# A nanobody against a DUF4430 domain-containing protein

The surface this nanobody covers mixes aromatic and charged side chains. It takes in several loops, a strand, some helical residues and the end of the target chain, with phenylalanines lying among lysines and arginines. The target is a DUF4430 domain-containing protein from a candidate division KSB1 bacterium, and the sequence may represent a single domain. All structures and binding effects described here are predictions, and none is an experimental result.

Target sequence: MTIRHTRLKWFLSLFFVLLGWSFTAAQTANEVSVTIEIFADSTNHLVATLRVPAGANAREVMDKHFKMDYADFTHRFVSGIAGFKAAAKDRKFWKLEIDGEASKVGIAEVKITKPMRLRWVMASF

Starting nanobody: QVQLVESGGGLVQAGGSLRLSCAASGFTSSEYIVAWYRQAPGKEREWVAAIMTIGGSTKYADSVKGRFTISRDNAKNTVYLQMNSLKPEDTAVYYCYVYNFQDYWGQGTQVTVSA

Modelled complex:
């Protein structure tokens, strides 16, 4: 008695596993990690690492995952993150750093095309 | 390229007035915070006044309240510091500062108030 007719099932199962791996690898290759740091003060630090589609708009990512407040109706200048407000009366504002350097553009103009770190710091003027 | 150019400094007697100007150019978007700082010889730079371009709110250091007025002319993209009732203690190099996602500093303008 030989169980030779079950070999075709194993061959097809292996083929589906390889296709599944290729499909999974392609989907993960379309995502990148973004680390979001929020430093509101000496006792209020938040760090989150997210997987987002490559090329995701960083303002949309922030809006999806945090309560965001903006100083302007075009949503260019952040005034609050996660309930921590940078009140102008207190000479406070939210500063954005990208990979350890001050951002050259507002959050609406940042695309997450490679792994990156977005660091928000409550600063004084 | 972004440039901040201060002008209007000079020598004035105590009780006199000066108006400083900060002309900004090369920005691709609106400024957010415009401020004046000053630095006397041998002292740390100190904040003097600020204007938030959104909403137009102003803030002043206690040492200058009631004497100094910050204002902005949007058409000229220029910020002014009107300095009245000047004191010898106001003698310093005055710097324009702009926040527009990065920090920008002007070259400074000397203000000297003689007794």
């Amino acid at each position: 008695m030989t169980i030779r007719h079950t070999r075709l099932k194993w061959f097809l199962s292996l083929f589906f596993v390889l296709l599944g791996w290729s499909f999974t690898a392609a989907q993960t290759a379309n995502e990148v990690s973004v680390t979001i740091e929020i430093f509101a003060d000496s006792t209020n630090h938040l760090v989150a690492t997210l997987r987002v589609p490559a090329g995701a708009n960083a303002r949309e990512v922030m809006d999806k995952h945090f309560k965001m407040d903006y100083a302007d109706f075009t949503h260019r200048f952040v005034s609050g993150i996660a309930g921590f407000k940078a009140a102008a009366k207190d000479r406070k504002f939210w500063k954005l750093e990208i990979d350890g350097e001050a951002s050259k553009v507002g959050i609406a103009e940042v695309k997450i095309t490679k792994p990156m770190r977005l660091r928000w710091v409550m600063a004084s003027f | 390229q972004v440039q901040l150019v201060e002008s209007g400094g000079g020598l004035v007697q105590a009780g006199g007035s000066l108006r400083l100007s900060c002309a900004a150019s090369g920005f691709t978007s609106s400024e957010y915070i415009v401020a004046w700082y000053r630095q006397a010889p041998g002292k740390e730079r100190e904040w003097v006044a600020a204007i938030m371009t959104i909403g137009g709110s102003t803030k002043y250091a206690d040492s200058v309240k009631g004497r100094f007025t910050i204002s902005r002319d949007n058409a000229k993209n220029t910020v002014y510091l009107q300095m009245n009732s000047l004191k010898p203690e106001d003698t310093a190099v005055y710097y324009c500062y702009v926040y527009n996602f990065q920090d920008y500093w002007g070259q400074g303008t000397q203000v000297t108030v003689s007794a």

Residues are numbered sequentially along each chain, without an antibody numbering scheme. The binder starts with its CDR1 loop against target Ala71, Phe77, Phe93 and Phe125. CDR2 reaches from target Asp72 to Ala88, Lys89 and Phe125, while CDR3 meets target Phe77, Phe93, Lys95 and the loop from Lys104 to Gly106. Each mutant is built from the running best and compared with it.

## Ser30 to Gln

Swapping Ser30 to Gln in CDR1 is favored by the calculation. Serine only grazes target Arg76 and Phe77, and glutamine does the same. A longer neutral, polar side chain is reasonable at the edge of an interface, but the contacts do not explain the gain. This mutant becomes the running best.

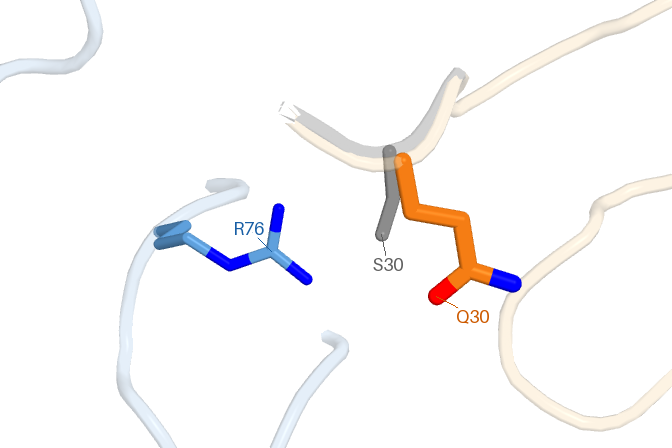
Ser30 to Gln beside target Arg76, with the old side chain in gray, the new one in orange and target residues in blue. In every panel, a dashed line is a polar contact in that particular model; the discussion ignores those that don't recur across predictions.

## Met52 to Trp and Gln102 to Arg

The calculation favors the combination of Met52 to Trp in CDR2 and Gln102 to Arg in CDR3. Methionine lies against target Ala88 and Phe125. Tryptophan keeps both and adds target Arg91, plausibly because its broad ring offers more surface to a long side chain. Binder Ala35, Tyr37 and Tyr97 also come into contact with target Phe125.

Arginine, like the glutamine it replaces, rests against target Lys104, although this now brings two positive charges close together. The improved packing looks the likelier source of the gain, but the swaps are not tested apart. Both are carried forward.

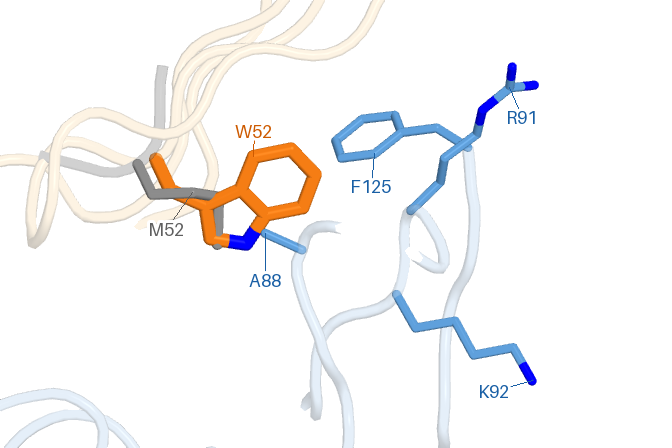
Met52 to Trp with target Ala88, Arg91, Lys92 and Phe125.

## Glu31 to Asp and Asp103 to Glu

Pairing Glu31 to Asp in CDR1 with Asp103 to Glu in CDR3 is disfavored. Glu31 has no stable partner, and aspartate merely brushes target Phe77. Asp103 forms a salt bridge with target Lys95, whereas the longer glutamate lies against target Phe93, a poor partner for a carboxylate.

Binder Tyr99 gains a hydrogen bond to the backbone of target Trp94, and binder Arg102 reaches target Ala102 and Ser103. However, Tyr99 leaves target Lys95, and binder Tyr37 and Trp47 leave target Phe125. These losses and the broken salt bridge may outweigh the gains. Neither swap is kept.

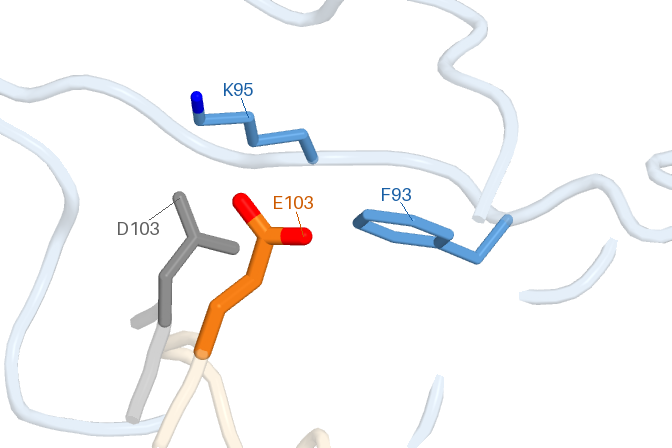
Asp103 to Glu with target Phe93 and Lys95.

## Asn100 to Gly and Asp103 to Glu

A mutant with Asn100 to Gly and Asp103 to Glu, both in CDR3, is strongly disfavored, and no reliable placement on the target emerges. In the running best, Asn100 skims target Phe77 and Asp103 pairs with target Lys95. Glycine could loosen the loop while glutamate alters the reach of its charge, but their effects cannot be separated. The running best stands.

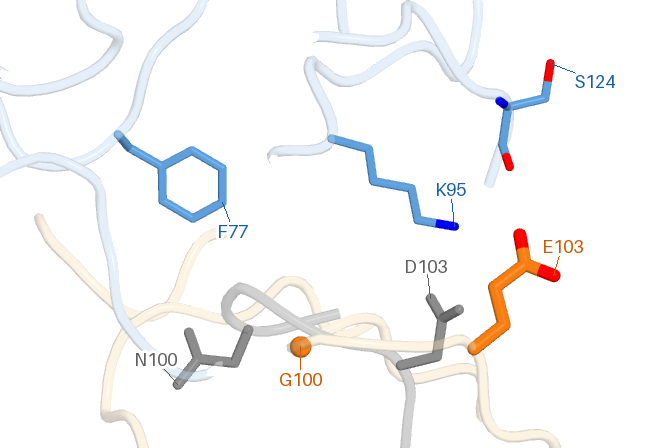
Asn100 to Gly and Asp103 to Glu with target Phe77, Lys95 and Ser124.

## Ile54 to Pro and Phe101 to Gly

Together, Ile54 to Pro in CDR2 and Phe101 to Gly in CDR3 are favored by the calculation. Isoleucine contacts target Ala71, Asp72 and Phe77, while proline has no lasting contact. Phenylalanine sits against target Phe77, Val105 and Gly106, while glycine only skirts these residues and target Arg76 and Ile107.

The binder shifts on the target. Binder Tyr32 leaves target Ala71 and Phe77, which are taken up by binder Glu31 and Ile33, respectively. Binder Trp47 leaves target Arg91, and binder Trp52 gains a hydrogen bond to the backbone of target Lys92. Removing bulk may let the whole binder settle into a better fit, though neither swap can be credited alone. This mutant becomes the running best, and in it binder Asp103 pairs with target Lys104.

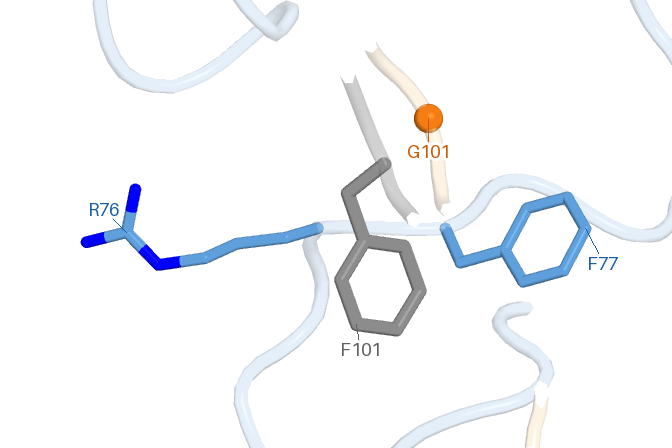
Phe101 to Gly near target Arg76 and Phe77, with the old binder laid onto the new pose.

## Arg102 to Asn

With Arg102 to Asn in CDR3, the calculation shows no clear preference. Arginine lies along target Lys104, Val105 and Gly106 and hydrogen-bonds to the backbone of Lys104. Asparagine instead bonds to the backbone of target Gly106 and to target Glu109. One set of polar contacts appears to compensate for the other, suggesting that a positive charge is dispensable here. Arg102 stays in the running best.

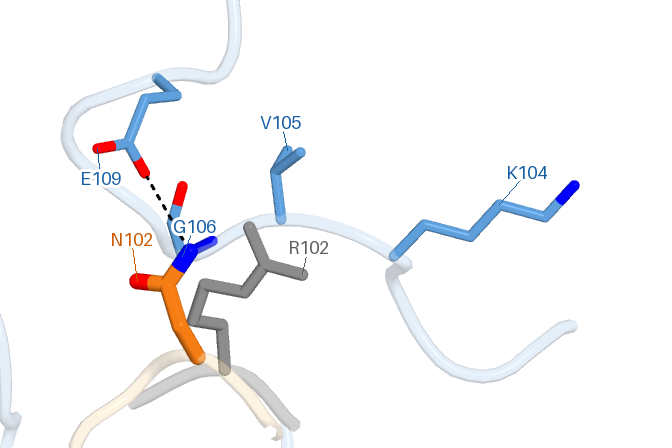
Arg102 to Asn with target Lys104, Val105, Gly106 and Glu109.

## Trp52 to Phe and Gly101 to Phe

The calculation strongly disfavors Trp52 to Phe in CDR2 combined with Gly101 to Phe in CDR3. Phe52 retains target Ala88 and Phe125 but loses target Arg91 and Lys92, including the backbone hydrogen bond. Phe101 restores close contact with target Phe77, Val105 and Gly106.

The binder slides toward its earlier arrangement. Binder Tyr32 regains target Phe77, Trp47 regains target Arg91, and Pro54 meets target Ala71. Meanwhile binder Glu31, Ile33 and Ala35 part from target Ala71, Phe77 and Phe125, respectively. The added local packing does not seem to repay these losses, and both swaps are dropped.

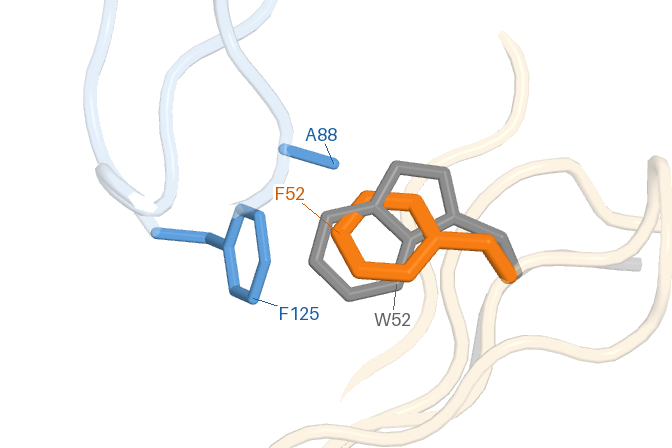
Trp52 to Phe with target Ala88 and Phe125, with the old binder laid onto the new pose.

## Ala35 to Tyr

Ala35 to Tyr, at the end of CDR1, is strongly disfavored and leaves the binding mode uncertain. The alanine methyl group touches target Phe125, which other binder side chains already surround. A tyrosine ring probably competes for the space that the target's ring occupies. Alanine is retained.

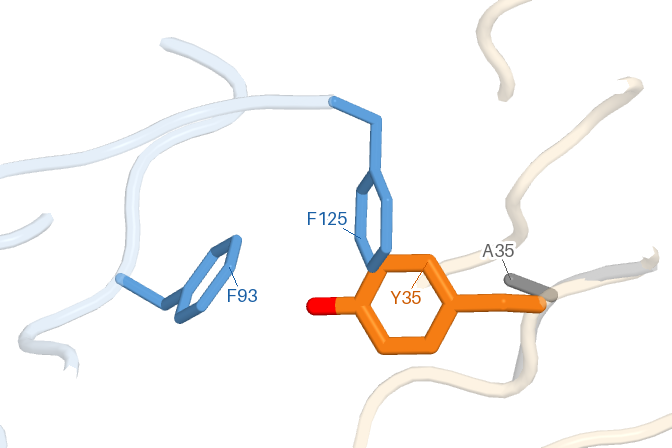
Ala35 to Tyr with target Phe93 and Phe125, with the mutant laid onto the earlier design's pose.

## Tyr97 to Lys and Asn100 to Gln

Two CDR3 swaps, Tyr97 to Lys and Asn100 to Gln, are together heavily disfavored. Tyrosine presses against target Phe125, but lysine scarcely reaches it, and binder Tyr37 loses that contact too. Glutamine makes firmer contact with target Phe77 than asparagine, which only brushes it and target Arg76. The likelier problem is a flexible, charged side chain replacing part of the aromatic wall around Phe125. The running best is unchanged.

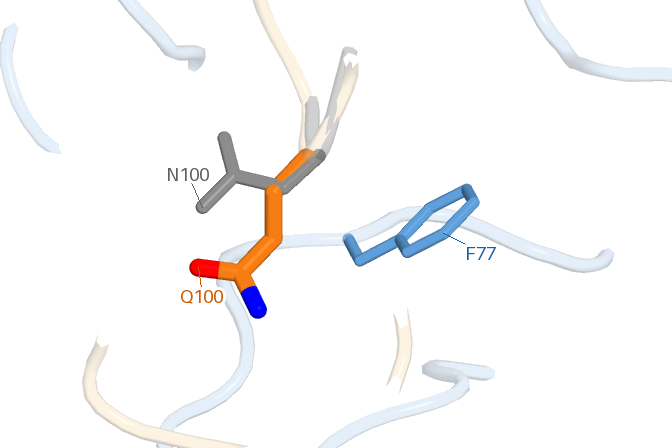
Asn100 to Gln beside target Phe77.

## Ser57 to Asp and Asp103 to Ala

Combining Ser57 to Asp in CDR2 with Asp103 to Ala in CDR3 is strongly disfavored by the calculation, which yields no trustworthy complex. Ser57 hydrogen-bonds to the backbone of target Ala88 and lies against target Arg91. Aspartate might seem suited to that arginine, but it cannot donate a hydrogen bond as a hydroxyl can. Alanine, in turn, cannot form the salt bridge to target Lys104. Either change could be responsible, and neither is kept.

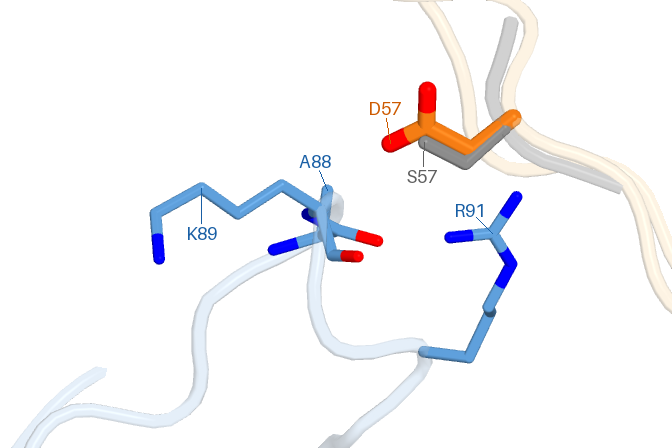
Ser57 to Asp with target Ala88, Lys89 and Arg91, with the mutant laid onto the earlier design's pose.

## Tyr99 to Leu and Asp103 to Asn

The CDR3 pair Tyr99 to Leu and Asp103 to Asn is sharply disfavored. Tyr99 contacts target Phe77 and Phe93 and hydrogen-bonds to the backbone of target Trp94, while Asp103 pairs with target Lys104. The mutant docks differently, with Leu99 against target Leu46, Ala48 and Phe66, and Asn103 against target His65. Losing the ring, its hydroxyl and the negative charge together may leave too little to hold CDR3 at its original site. The mutant is set aside.

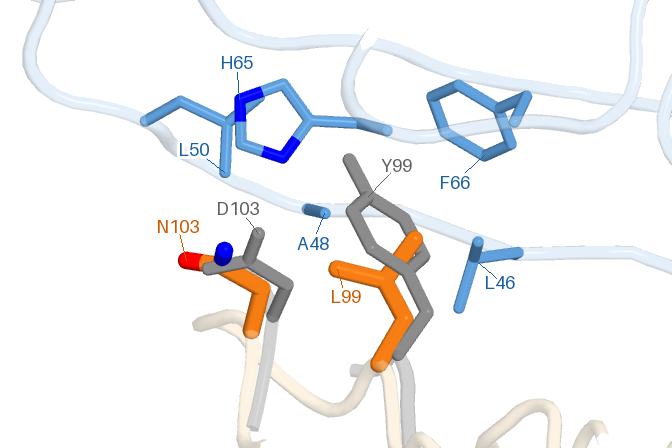
Tyr99 to Leu and Asp103 to Asn with target Leu46, Ala48, Leu50, His65 and Phe66, with the old binder laid onto the new pose.

## Trp52 to Phe

On its own, Trp52 to Phe in CDR2 is strongly disfavored, and the binder cannot be placed with confidence. Tryptophan spans target Ala88, Arg91, Lys92 and Phe125 and bonds to the Lys92 backbone. Phenylalanine is smaller and lacks the indole NH, so aromatic character alone appears insufficient. Methionine served in the starting arrangement, but the shifted one seems to depend on tryptophan. This swap could also account for the earlier result with Phe101. Trp52 remains.

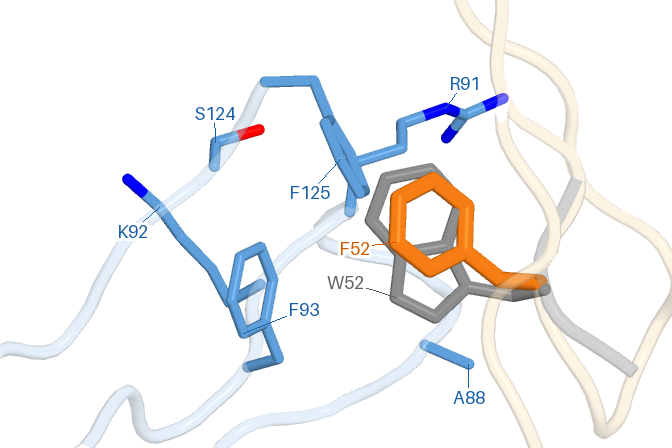
Trp52 to Phe with target Ala88, Arg91, Lys92, Phe93, Ser124 and Phe125, with the mutant laid onto the earlier design's pose.

## Ile33 to Thr

The calculation strongly disfavors Ile33 to Thr in CDR1 and gives no dependable docking. Isoleucine sits among target Phe77, Phe93 and Phe125. Threonine is similarly branched but shorter and polar, so it probably leaves a gap and puts a hydroxyl among hydrophobic rings. The running best keeps isoleucine.

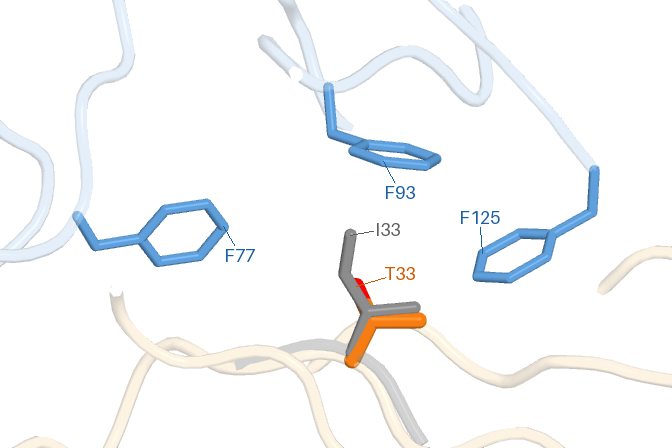
Ile33 to Thr with target Phe77, Phe93 and Phe125, with the mutant laid onto the earlier design's pose.

## Ala50 to Trp and Tyr99 to Arg

Ala50 to Trp in CDR2 with Tyr99 to Arg in CDR3 is heavily disfavored, and the complex is left unresolved. Ala50 borders target Phe125, where tryptophan may not fit. Arginine replaces the ring lying against target Phe77 and Phe93 with a positive charge, on a surface already rich in them. Either explanation is plausible, and both swaps are discarded.

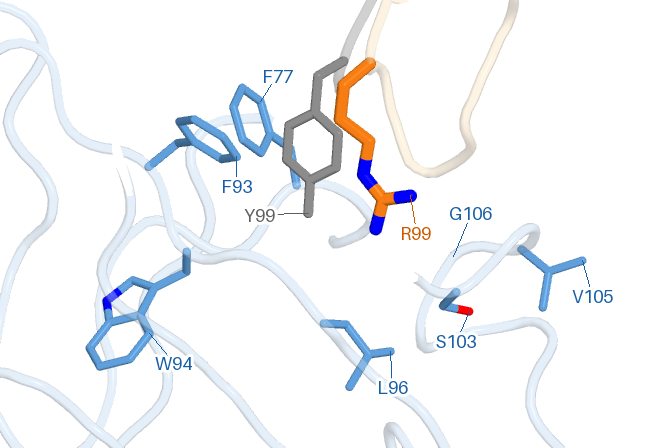
Tyr99 to Arg with target Phe77, Phe93, Trp94, Leu96, Ser103, Val105 and Gly106, with the mutant laid onto the earlier design's pose.

## Gly101 to Val and Asp103 to Asn

Making Gly101 to Val and Asp103 to Asn together in CDR3 is strongly disfavored, with no convincing pose. Gly101 passes close to target Arg76, Phe77 and Val105 through Ile107, so a branched side chain could crowd the shifted arrangement. Asparagine keeps the shape of aspartate but lacks the charge that pairs with target Lys104. The two effects are confounded, and the running best stands.

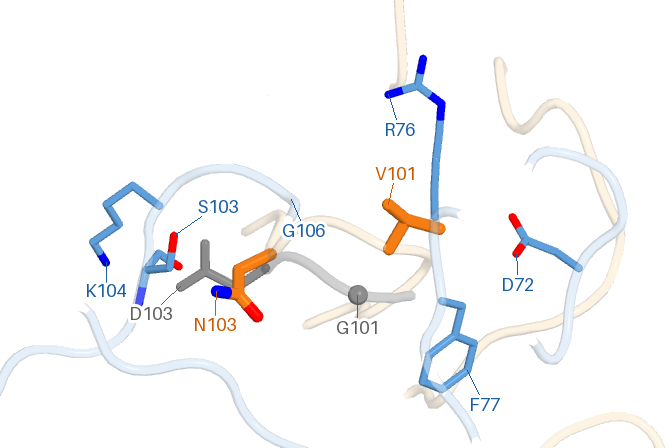
Gly101 to Val and Asp103 to Asn with target Asp72, Arg76, Phe77, Ser103, Lys104 and Gly106, with the mutant laid onto the earlier design's pose.

## Asn100 to Ile and Gly101 to Leu

The neighboring CDR3 swaps Asn100 to Ile and Gly101 to Leu are strongly disfavored by the calculation, again without a reliable binding mode. Both original residues lightly touch target Arg76 and Phe77. Hydrophobic replacements might suit that phenylalanine, but their bulk may distort the loop or push it away. Light contact need not mean spare room. Neither swap is carried forward.

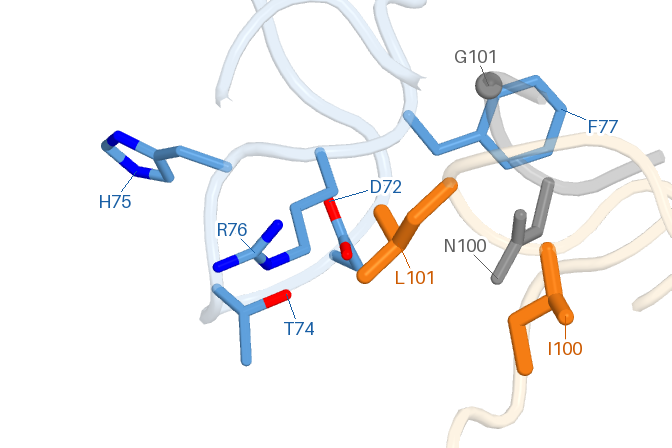
Asn100 to Ile and Gly101 to Leu with target Asp72, Thr74, His75, Arg76 and Phe77, with the mutant laid onto the earlier design's pose.

## The resulting design and the target's preferences

The best design overall carries Ser30 to Gln, Met52 to Trp, Ile54 to Pro, Phe101 to Gly and Gln102 to Arg. The calculation strongly favors it over the starting nanobody and predicts its interface with confidence.

Final nanobody: QVQLVESGGGLVQAGGSLRLSCAASGFTSQEYIVAWYRQAPGKEREWVAAIWTPGGSTKYADSVKGRFTISRDNAKNTVYLQMNSLKPEDTAVYYCYVYNGRDYWGQGTQVTVSA

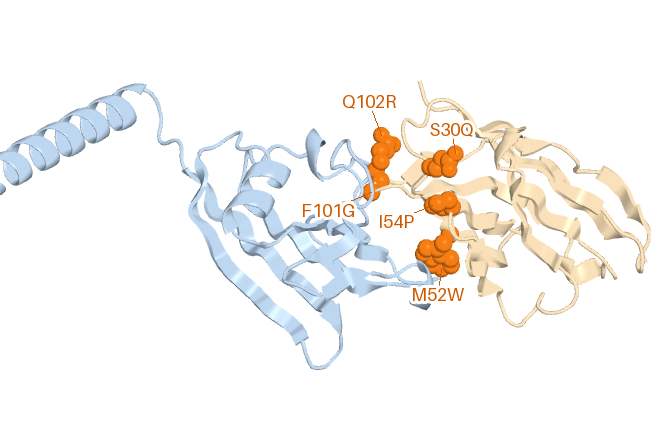
The final complex, with the target in pale blue, the binder in pale orange and side chains that differ from the start as orange spheres.

The predictions favor a close-fitting hydrophobic enclosure for target Phe125. Binder Tyr37, Trp47, Trp52 and Tyr97 supply aromatic walls, and Ala35 and Ala50 leave room for the ring. Binder Ile33 links this enclosure to target Phe77 and Phe93, which Tyr99 also covers. Single swaps give the clearest support for a hydrophobic residue at binder position 33, a small one at 35 and tryptophan at 52.

Around this core, the favored design makes hydrogen bonds to the target backbone: Trp52 to Lys92, Ser57 to Ala88, Lys59 to Phe125 and Tyr99 to Trp94. Binder Asp103 pairs with a target lysine, and every mutant replacing it is disfavored, though always alongside another swap. Binder position 102 accepts either arginine or asparagine.

The predictions argue against crowding target Phe125, putting polar residues into the hydrophobic core, or shrinking Trp52. With evidence only from paired swaps, they also favor keeping Tyr97, Tyr99 and Asp103, and leaving binder position 101 as glycine where CDR3 passes close to target Phe77.